Client: The target is methylmalonic aciduria and homocystinuria type D protein from Trichocoleus: MRMQYSVHSPTQFIQTYADQLLPDWSQPILSILVVLQQCSSLMLSRTLATETQKRQGREQFLQFGHQVALELESLGYLADLFDPATGWPLRSPPGRLHLDDVAVVRAALQYPTMAQGDCTLVIHPDWESAVYPSVLVSSAPLSLLETIAAQVSDRYLLDLHH

The starting minibinder is: SDSDDDDGDPNSPSGRIYRRIMRNLASVYERLLGEEDEEEAEEIFDLNFDVFVPDHIGDELSPENIEKLKRKARELLRALRRKKQQ

Co-folded model of the target and the binder:
């Protein structure tokens, strides 16, 4: 799956609810990594194909995001992935509030969204609704998160060519 | 009108709103079935409902109808938790 990422300051939602999202963090959330993955199918309905794409996107995000988190932690920062399937954090104890990845993308990237049945979908400028969003948060400065994400992305791409 | 109570039809306006809410809170419910502390489970439910549900409803329901919906959703949580415990 093609992967695109961007680094941002925390959205207003994440700043407001940081203690409810990640109660055990001793450092503030200073940066977020938004990951968007291109799917081969539009996410307009629940089919075997779209559910397989979601599982593949989740697995790819977990592989990429855990490596980013490990490297940030080795430098003394906190980092966590919000599970795109559930909205709960994967590396530290969950708080009382879950995270909505679509709302984060709308706030951070200002991409439009649309209602489809019971769901809200992101509309990507190049991929339309064929996109799987996911979010990592960190106490690292934006420039460091950007540098680490780029280094991990380059290593991930090199591993794919092996 | 006082009689828009057609909760039996899943494709009615109220049925669609209910399904949208249950989709948004599904992962919250799944976690809360495993939460042993009933008071904590209720607080987690209340927070996630209050934060997310009004944004998804917008102006479609009055505050009174939102509170009625919250009570229905909380009663469902309690029923599912009791069923899990036997």
């Amino acid at each position: 799956m093609r992967m695109q990422y961007s680094v941002h300051s925390p959205t207003q939602f994440i700043q407001t609810y940081a203690d409810q999202l990640l109660p055990d963090w001793s450092q503030p959330i200073l940066s977020i990594l938004v990951v968007l993955q291109q799917c081969s199918s539009l996410m307009l309905s629940r089919t075997l194909a779209t559910e397989t794409q979601k599982r593949q996107g989740r697995e790819q995000f977990l592989q990429f995001g855990h490596q980013v988190a490990l490297e940030l932690e080795s430098l003394g920062y906190l980092a966590d992935l919000f599970d795109p399937a559930t909205g709960w954090p994967l590396r530290s104890p969950p708080g009382r509030l879950h995270l909505d990845d679509v709302a984060v993308v709308r706030a951070a990237l200002q991409y439009p969204t649309m209602a489809q049945g019971d769901c809200t979908l992101v509309i990507h400028p190049d991929w339309e609704s064929a996109v799987y969003p996911s979010v990592l948060v960190s106490s690292a400065p934006l420039s460091l998160l950007e540098t680490i994400a780029a280094q991990v992305s380059d290593r991930y791409l090199l591993d794919l060519h092996h | 009108s006082d009689s828009d109570d057609d909760d039996g039809d899943p494709n009615s306006p109220s049925g669609r709103i209910y399904r949208r809410i249950m989709r948004n809170l599904a992962s919250v419910y799944e976690r809360l079935l495993g939460e042993e502390d009933e008071e904590e489970a209720e607080e987690i439910f209340d927070l996630n409902f209050d934060v997310f549900v009004p944004d998804h409803i917008g102006d479609e329901l009055s505050p009174e109808n939102i509170e009625k919906l919250k009570r229905k959703a909380r009663e469902l949580l309690r029923a599912l938790r009791r069923k899990k415990q036997q």

Consultant: All structures and binding outcomes here are computed predictions, and none is an experimental measurement.

Client: What does Glu40Tyr do in the binder's second helix?

Consultant: It is predicted to be neutral, so the starting design remains the running best. Glu40 forms a salt bridge with target Arg96, whereas tyrosine rests against that residue. The packing may make up for the lost charge pair.

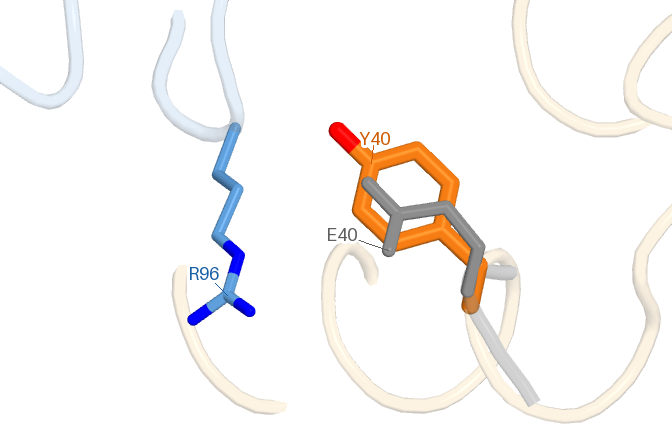
Glu40Tyr beside target Arg96, with the old side chain gray, the new one orange and target residues blue. Each close-up shows one of several predicted models, with close polar atoms joined by dashes; the text follows the consensus of the predictions, so the two can differ.

Client: And Ile44Asp, one turn along?

Consultant: Computed binding goes down sharply. Ile44 lies against target Arg96, and with aspartate the binder has no reliable placement. This spot probably needs nonpolar bulk more than another negative charge.

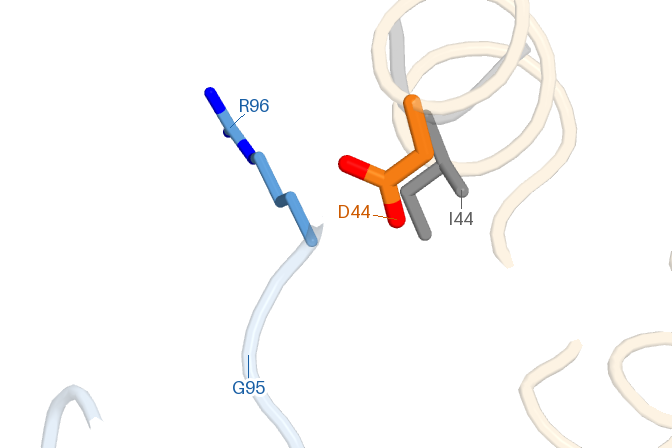
Ile44Asp, laid onto the earlier design's pose, with target Gly95 and Arg96.

Client: What about Arg31Tyr in the first helix?

Consultant: Predicted affinity is much lower. Arg31 packs against target Trp88 and Pro94 and hydrogen-bonds to the Gly95 backbone. The variant's position is uncertain, so what tyrosine touches is unclear.

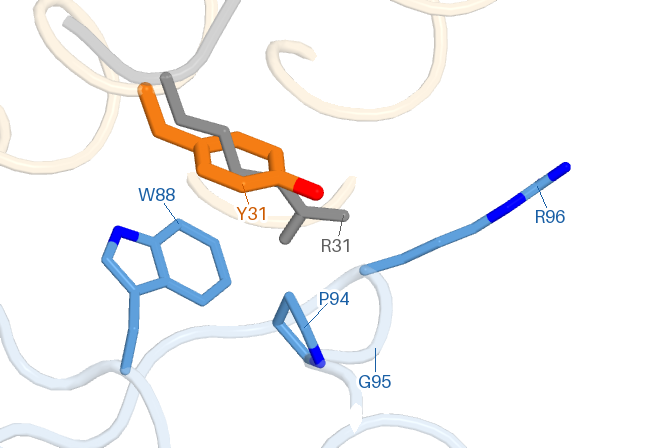
Arg31Tyr with target Trp88, Pro94, Gly95 and Arg96.

Client: How does Arg23Tyr with Glu40Asp fare?

Consultant: It comes out behind in the prediction. Tyr23 still meets target Asp118 and Cys119 while removing a positive charge near Arg46, and Asp40 keeps the salt bridge to target Arg96. However, binder Asn24 loses its backbone hydrogen bond to target His98, and binder Val28 leaves target Trp88. Those losses may matter, but neither mutation can be blamed alone.

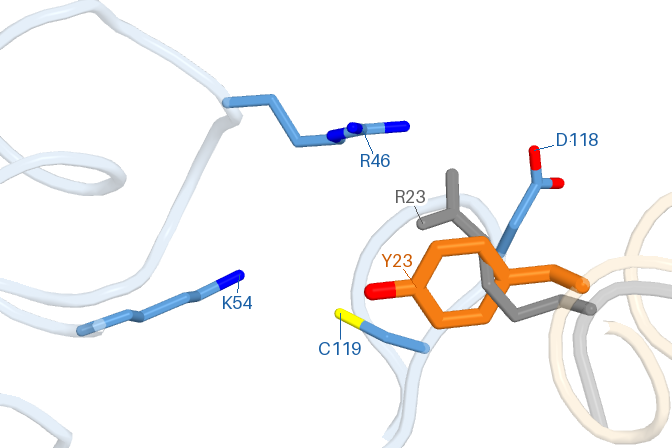
Arg23Tyr with target Arg46, Lys54, Asp118 and Cys119.

Client: And Arg23His by itself?

Consultant: Computed binding is about the same, and the mutation is not kept. Histidine preserves the packing on target Asp118 and Cys119 without arginine's charge near Arg46, which suggests that this repulsion costs little.

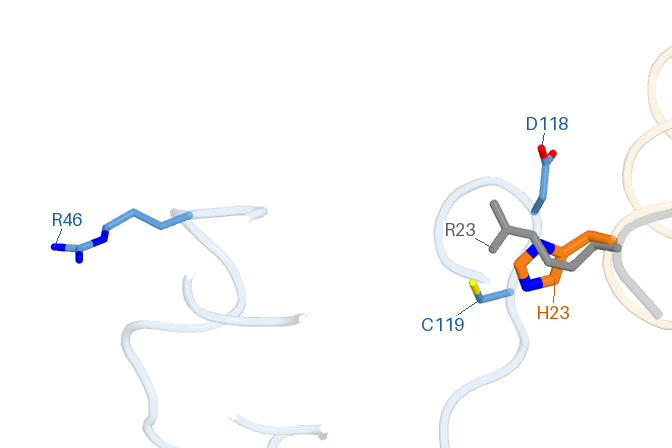
Arg23His with target Arg46, Asp118 and Cys119.

Client: What happens with Arg20Tyr and Ser27Leu, both in the first helix?

Consultant: The pair is predicted to be strongly deleterious. Position 20 only grazes target Asp118 either way. Ser27 hydrogen-bonds with target Thr86 and Trp88 through backbone groups, while leucine merely brushes them and Ala85. Binder Asn24 also loses its bond to target His98. A small polar residue seems to suit position 27, though this variant does not isolate it.

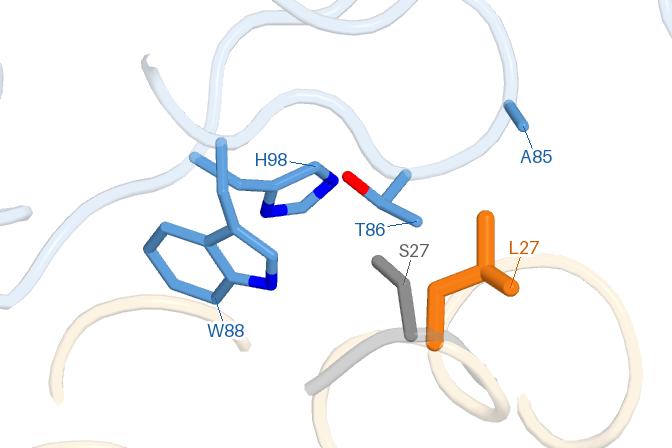
Ser27Leu with target Ala85, Thr86, Trp88 and His98.

Client: How about Arg31Met?

Consultant: It falls far behind in the prediction. Methionine keeps contact with target Trp88 but gives up Pro94 and the Gly95 hydrogen bond, and binder Val28 slips off Trp88. A long nonpolar chain apparently cannot replace arginine's reach and hydrogen-bonding tip.

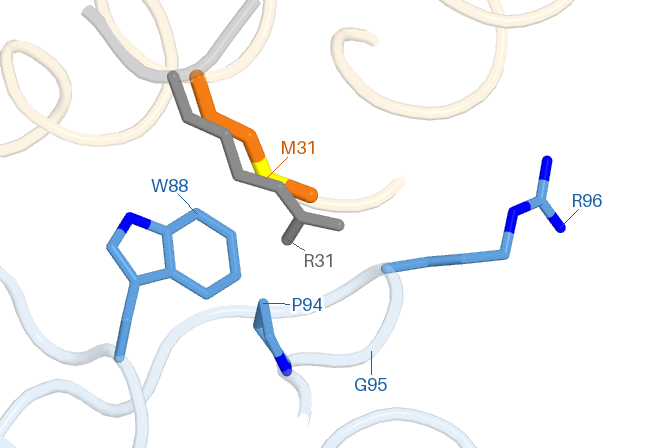
Arg31Met with target Trp88, Pro94, Gly95 and Arg96.

Client: What of Arg20Val with Glu43His?

Consultant: Predicted affinity is lower. Valine sits more closely against target Asp118, but His43, in the second helix, loses glutamate's salt bridge and scarcely reaches target Arg96. Binder Arg23 also loses contact with target Cys119.

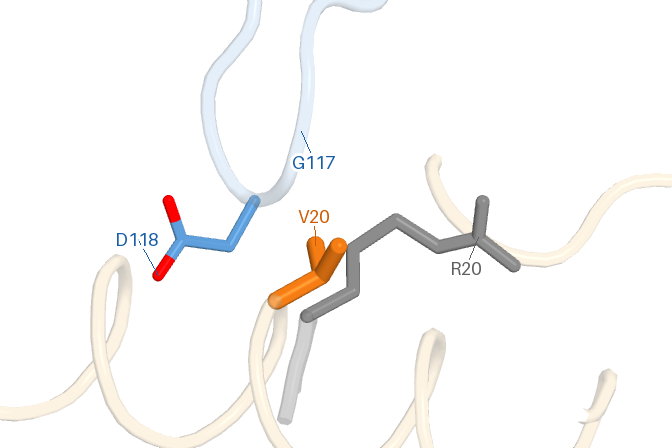
Arg20Val with target Gly117 and Asp118.

Client: And Arg20Val with Glu43Asp?

Consultant: Computed binding goes down here too. Valine again meets target Asp118, while aspartate keeps the charge but seems too short to bridge to target Arg96. Both variants share the valine and the lost bridge, so either could be responsible.

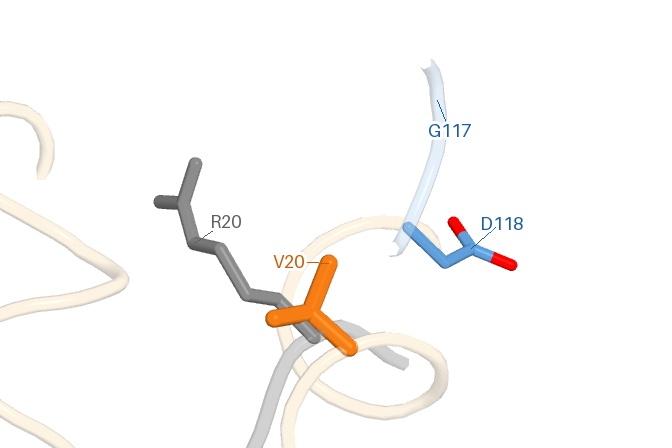
Arg20Val beside target Gly117 and Asp118.

Client: What does Leu47Ala do in the second helix?

Consultant: Predicted affinity drops steeply. Leucine spans target Gln20, Arg96 and Leu97, whereas alanine reaches only Leu97, and binder Phe52 loses its own contact there. The larger side chain probably holds a nonpolar cluster together.

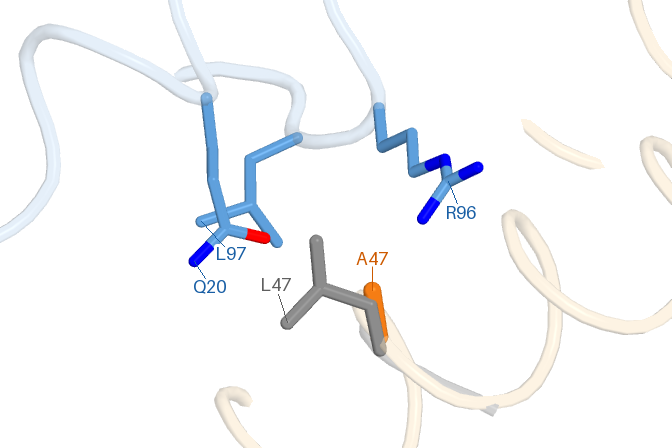
Leu47Ala with target Gln20, Arg96 and Leu97.

Client: And Asp46Glu with His56Trp, in the same helix?

Consultant: This variant comes out ahead in the prediction and becomes the running best, with both mutations carried forward. Position 46 has no lasting target contact before or after. His56 only skims target Asp100 and Thr120, while tryptophan packs against His98 and hydrogen-bonds to Asp100. Binder Asp55 gains a salt bridge to target Arg106, and binder Asn24 trades its bond to target His98 for one to the Asp118 backbone. The large ring with its NH donor is the likelier cause, though it is not tested alone.

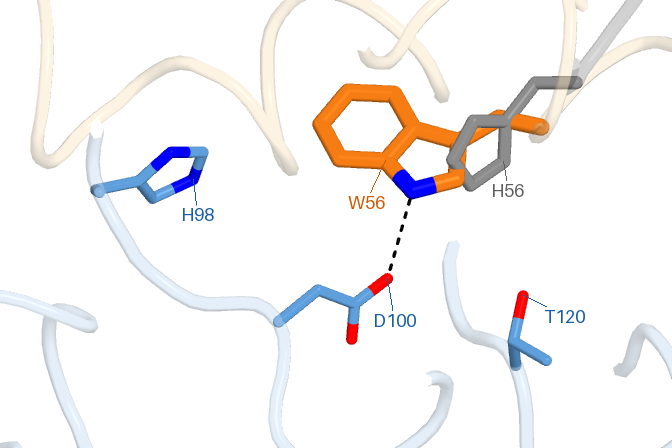
His56Trp with target His98, Asp100 and Thr120.

Client: How do Tyr18Phe and Arg31Gln fare on that design?

Consultant: Computed binding goes far down, and no dependable bound arrangement emerges. In the running best, first-helix Tyr18 has no steady target contact, while Arg31 engages target Trp88, Pro94 and Gly95. The earlier single mutations make losing arginine the likelier cause, with glutamine perhaps too short to substitute.

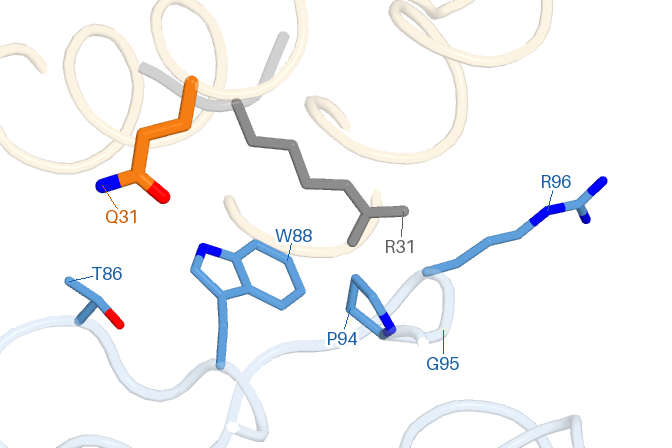
Arg31Gln, laid onto the earlier design's pose, with target Thr86, Trp88, Pro94, Gly95 and Arg96.

Client: What about Arg19Tyr and Val28Ala in the first helix?

Consultant: Together they are predicted to be highly deleterious. Tyr19 replaces a salt bridge to target Asp118 with simple packing. Val28 fits against target Trp88 and His98, but alanine hardly reaches Trp88. Binder Asp55 and Trp56 also lose their polar links to target Arg106 and Asp100, respectively. Either mutation could contribute.

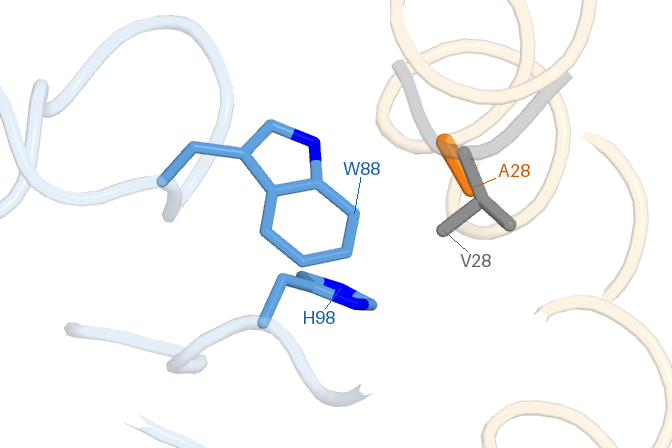
Val28Ala with target Trp88 and His98.

Client: And Arg31Phe with Val51Ala?

Consultant: Predicted affinity is far lower. Phenylalanine covers target Trp88 and Pro94 but cannot hydrogen-bond to Gly95. In the second helix, Val51 touches target Phe13, Tyr17 and Leu97, while alanine retains only Phe13. Binder Val28, Glu43 and Asp55 shed contacts too, suggesting wider loosening.

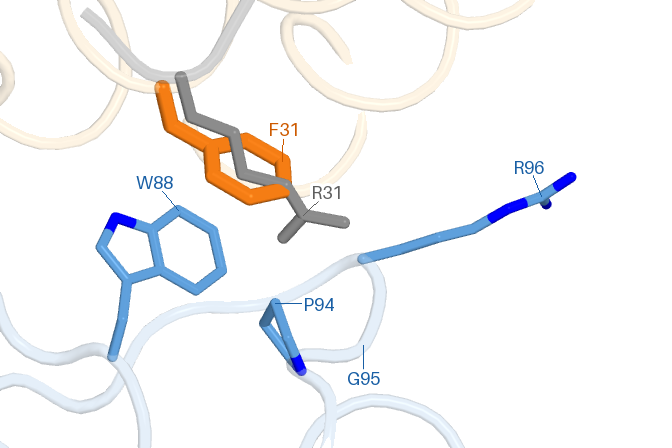
Arg31Phe with target Trp88, Pro94, Gly95 and Arg96.

Client: What does Pro54Met do in the second helix?

Consultant: Computed binding goes up, making this the running best. Proline has no steady target contact, whereas methionine settles against target Phe13, which binder Phe52 releases. Binder Asn24 and Ser27 gain hydrogen bonds to target His98, and binder Asp55 a backbone one to target Arg106. In exchange, Asn24 loses its bond to target Asp118, and binder Asn48 one to target His98. A flexible nonpolar chain plausibly suits the aromatic ring, and removing proline may also relax the helix.

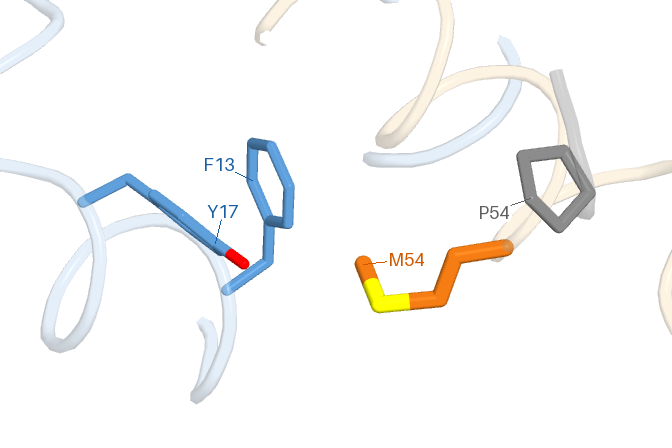
Pro54Met with target Phe13 and Tyr17.

Client: How about Arg20Phe with Arg31Tyr?

Consultant: The prediction puts it behind the running best. Arg20 here contacts target Asp118, and phenylalanine adds Ala115 and Thr120. Tyr31 keeps target Trp88 and Pro94 but lacks the Gly95 bond, while contacts shift at binder Arg23, Asn24 and Asp55. The added packing may not offset losing Arg31.

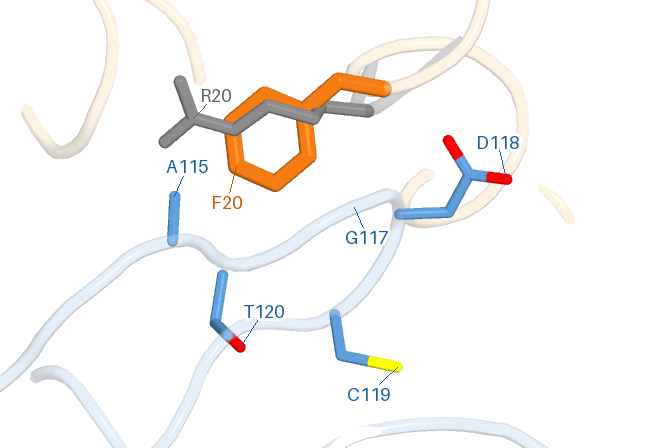
Arg20Phe with target Ala115, Gly117, Asp118, Cys119 and Thr120.

Client: And Ser27Asp with Trp56Tyr?

Consultant: That pair is predicted to be deleterious. Asp27 still touches target Thr86 but loses serine's hydrogen bonds to Thr86, Trp88 and His98. Tyr56 keeps the bond to target Asp100 and adds one to the Ala103 backbone, yet gives up the packing that tryptophan now makes on Val102, Ala103 and Thr113. Either loss could explain the result.

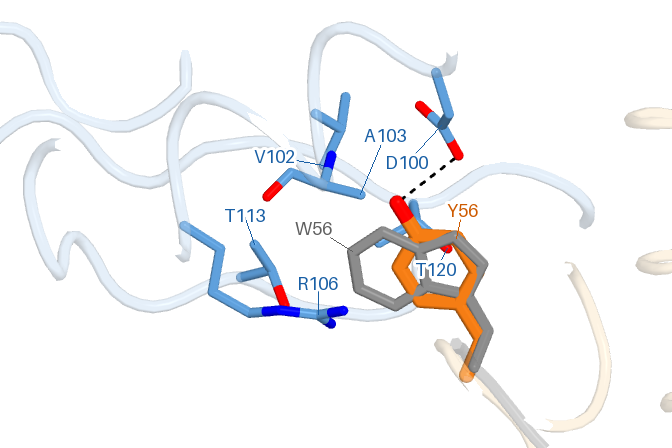
Trp56Tyr with target Asp100, Val102, Ala103, Arg106, Thr113 and Thr120.

Client: Which design is best overall?

Consultant: The one carrying Asp46Glu, Pro54Met and His56Trp, which has a confidently modelled interface and much higher predicted affinity than the start: SDSDDDDGDPNSPSGRIYRRIMRNLASVYERLLGEEDEEEAEEIFELNFDVFVMDWIGDELSPENIEKLKRKARELLRALRRKKQQ

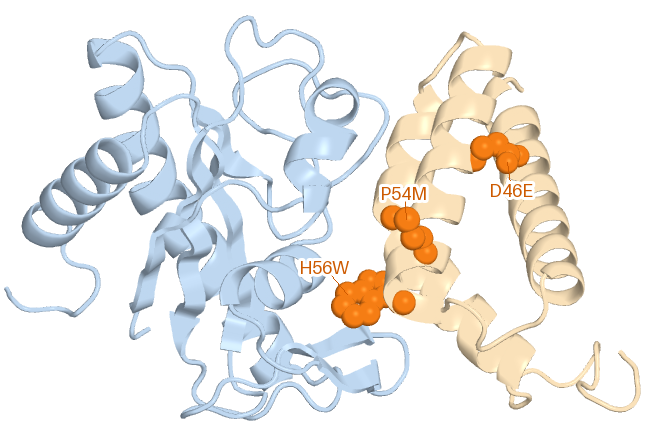
The final complex, with the target pale blue, the binder pale orange and side chains that differ from the start as orange spheres.

Client: What does this target want from a binder?

Consultant: On the binder's first helix, the predictions favor Arg31, which combines packing on target Trp88 and Pro94 with a hydrogen bond to Gly95. Paired mutations suggest, less firmly, keeping small polar Ser27, nonpolar Val28 and positive Arg19 opposite target Asp118.

On the second helix, they favor nonpolar bulk at Ile44 and Leu47 around target Arg96 and Leu97, and at Met54 and probably Val51 against target Phe13. Position 56 appears to suit a large aromatic hydrogen-bond donor near target Asp100. Binder positions 23 and 40 tolerate histidine and tyrosine, respectively. The predictions argue against replacing Arg31, putting an acid at 44, shrinking the nonpolar side chains or giving up Ser27's hydrogen bonds.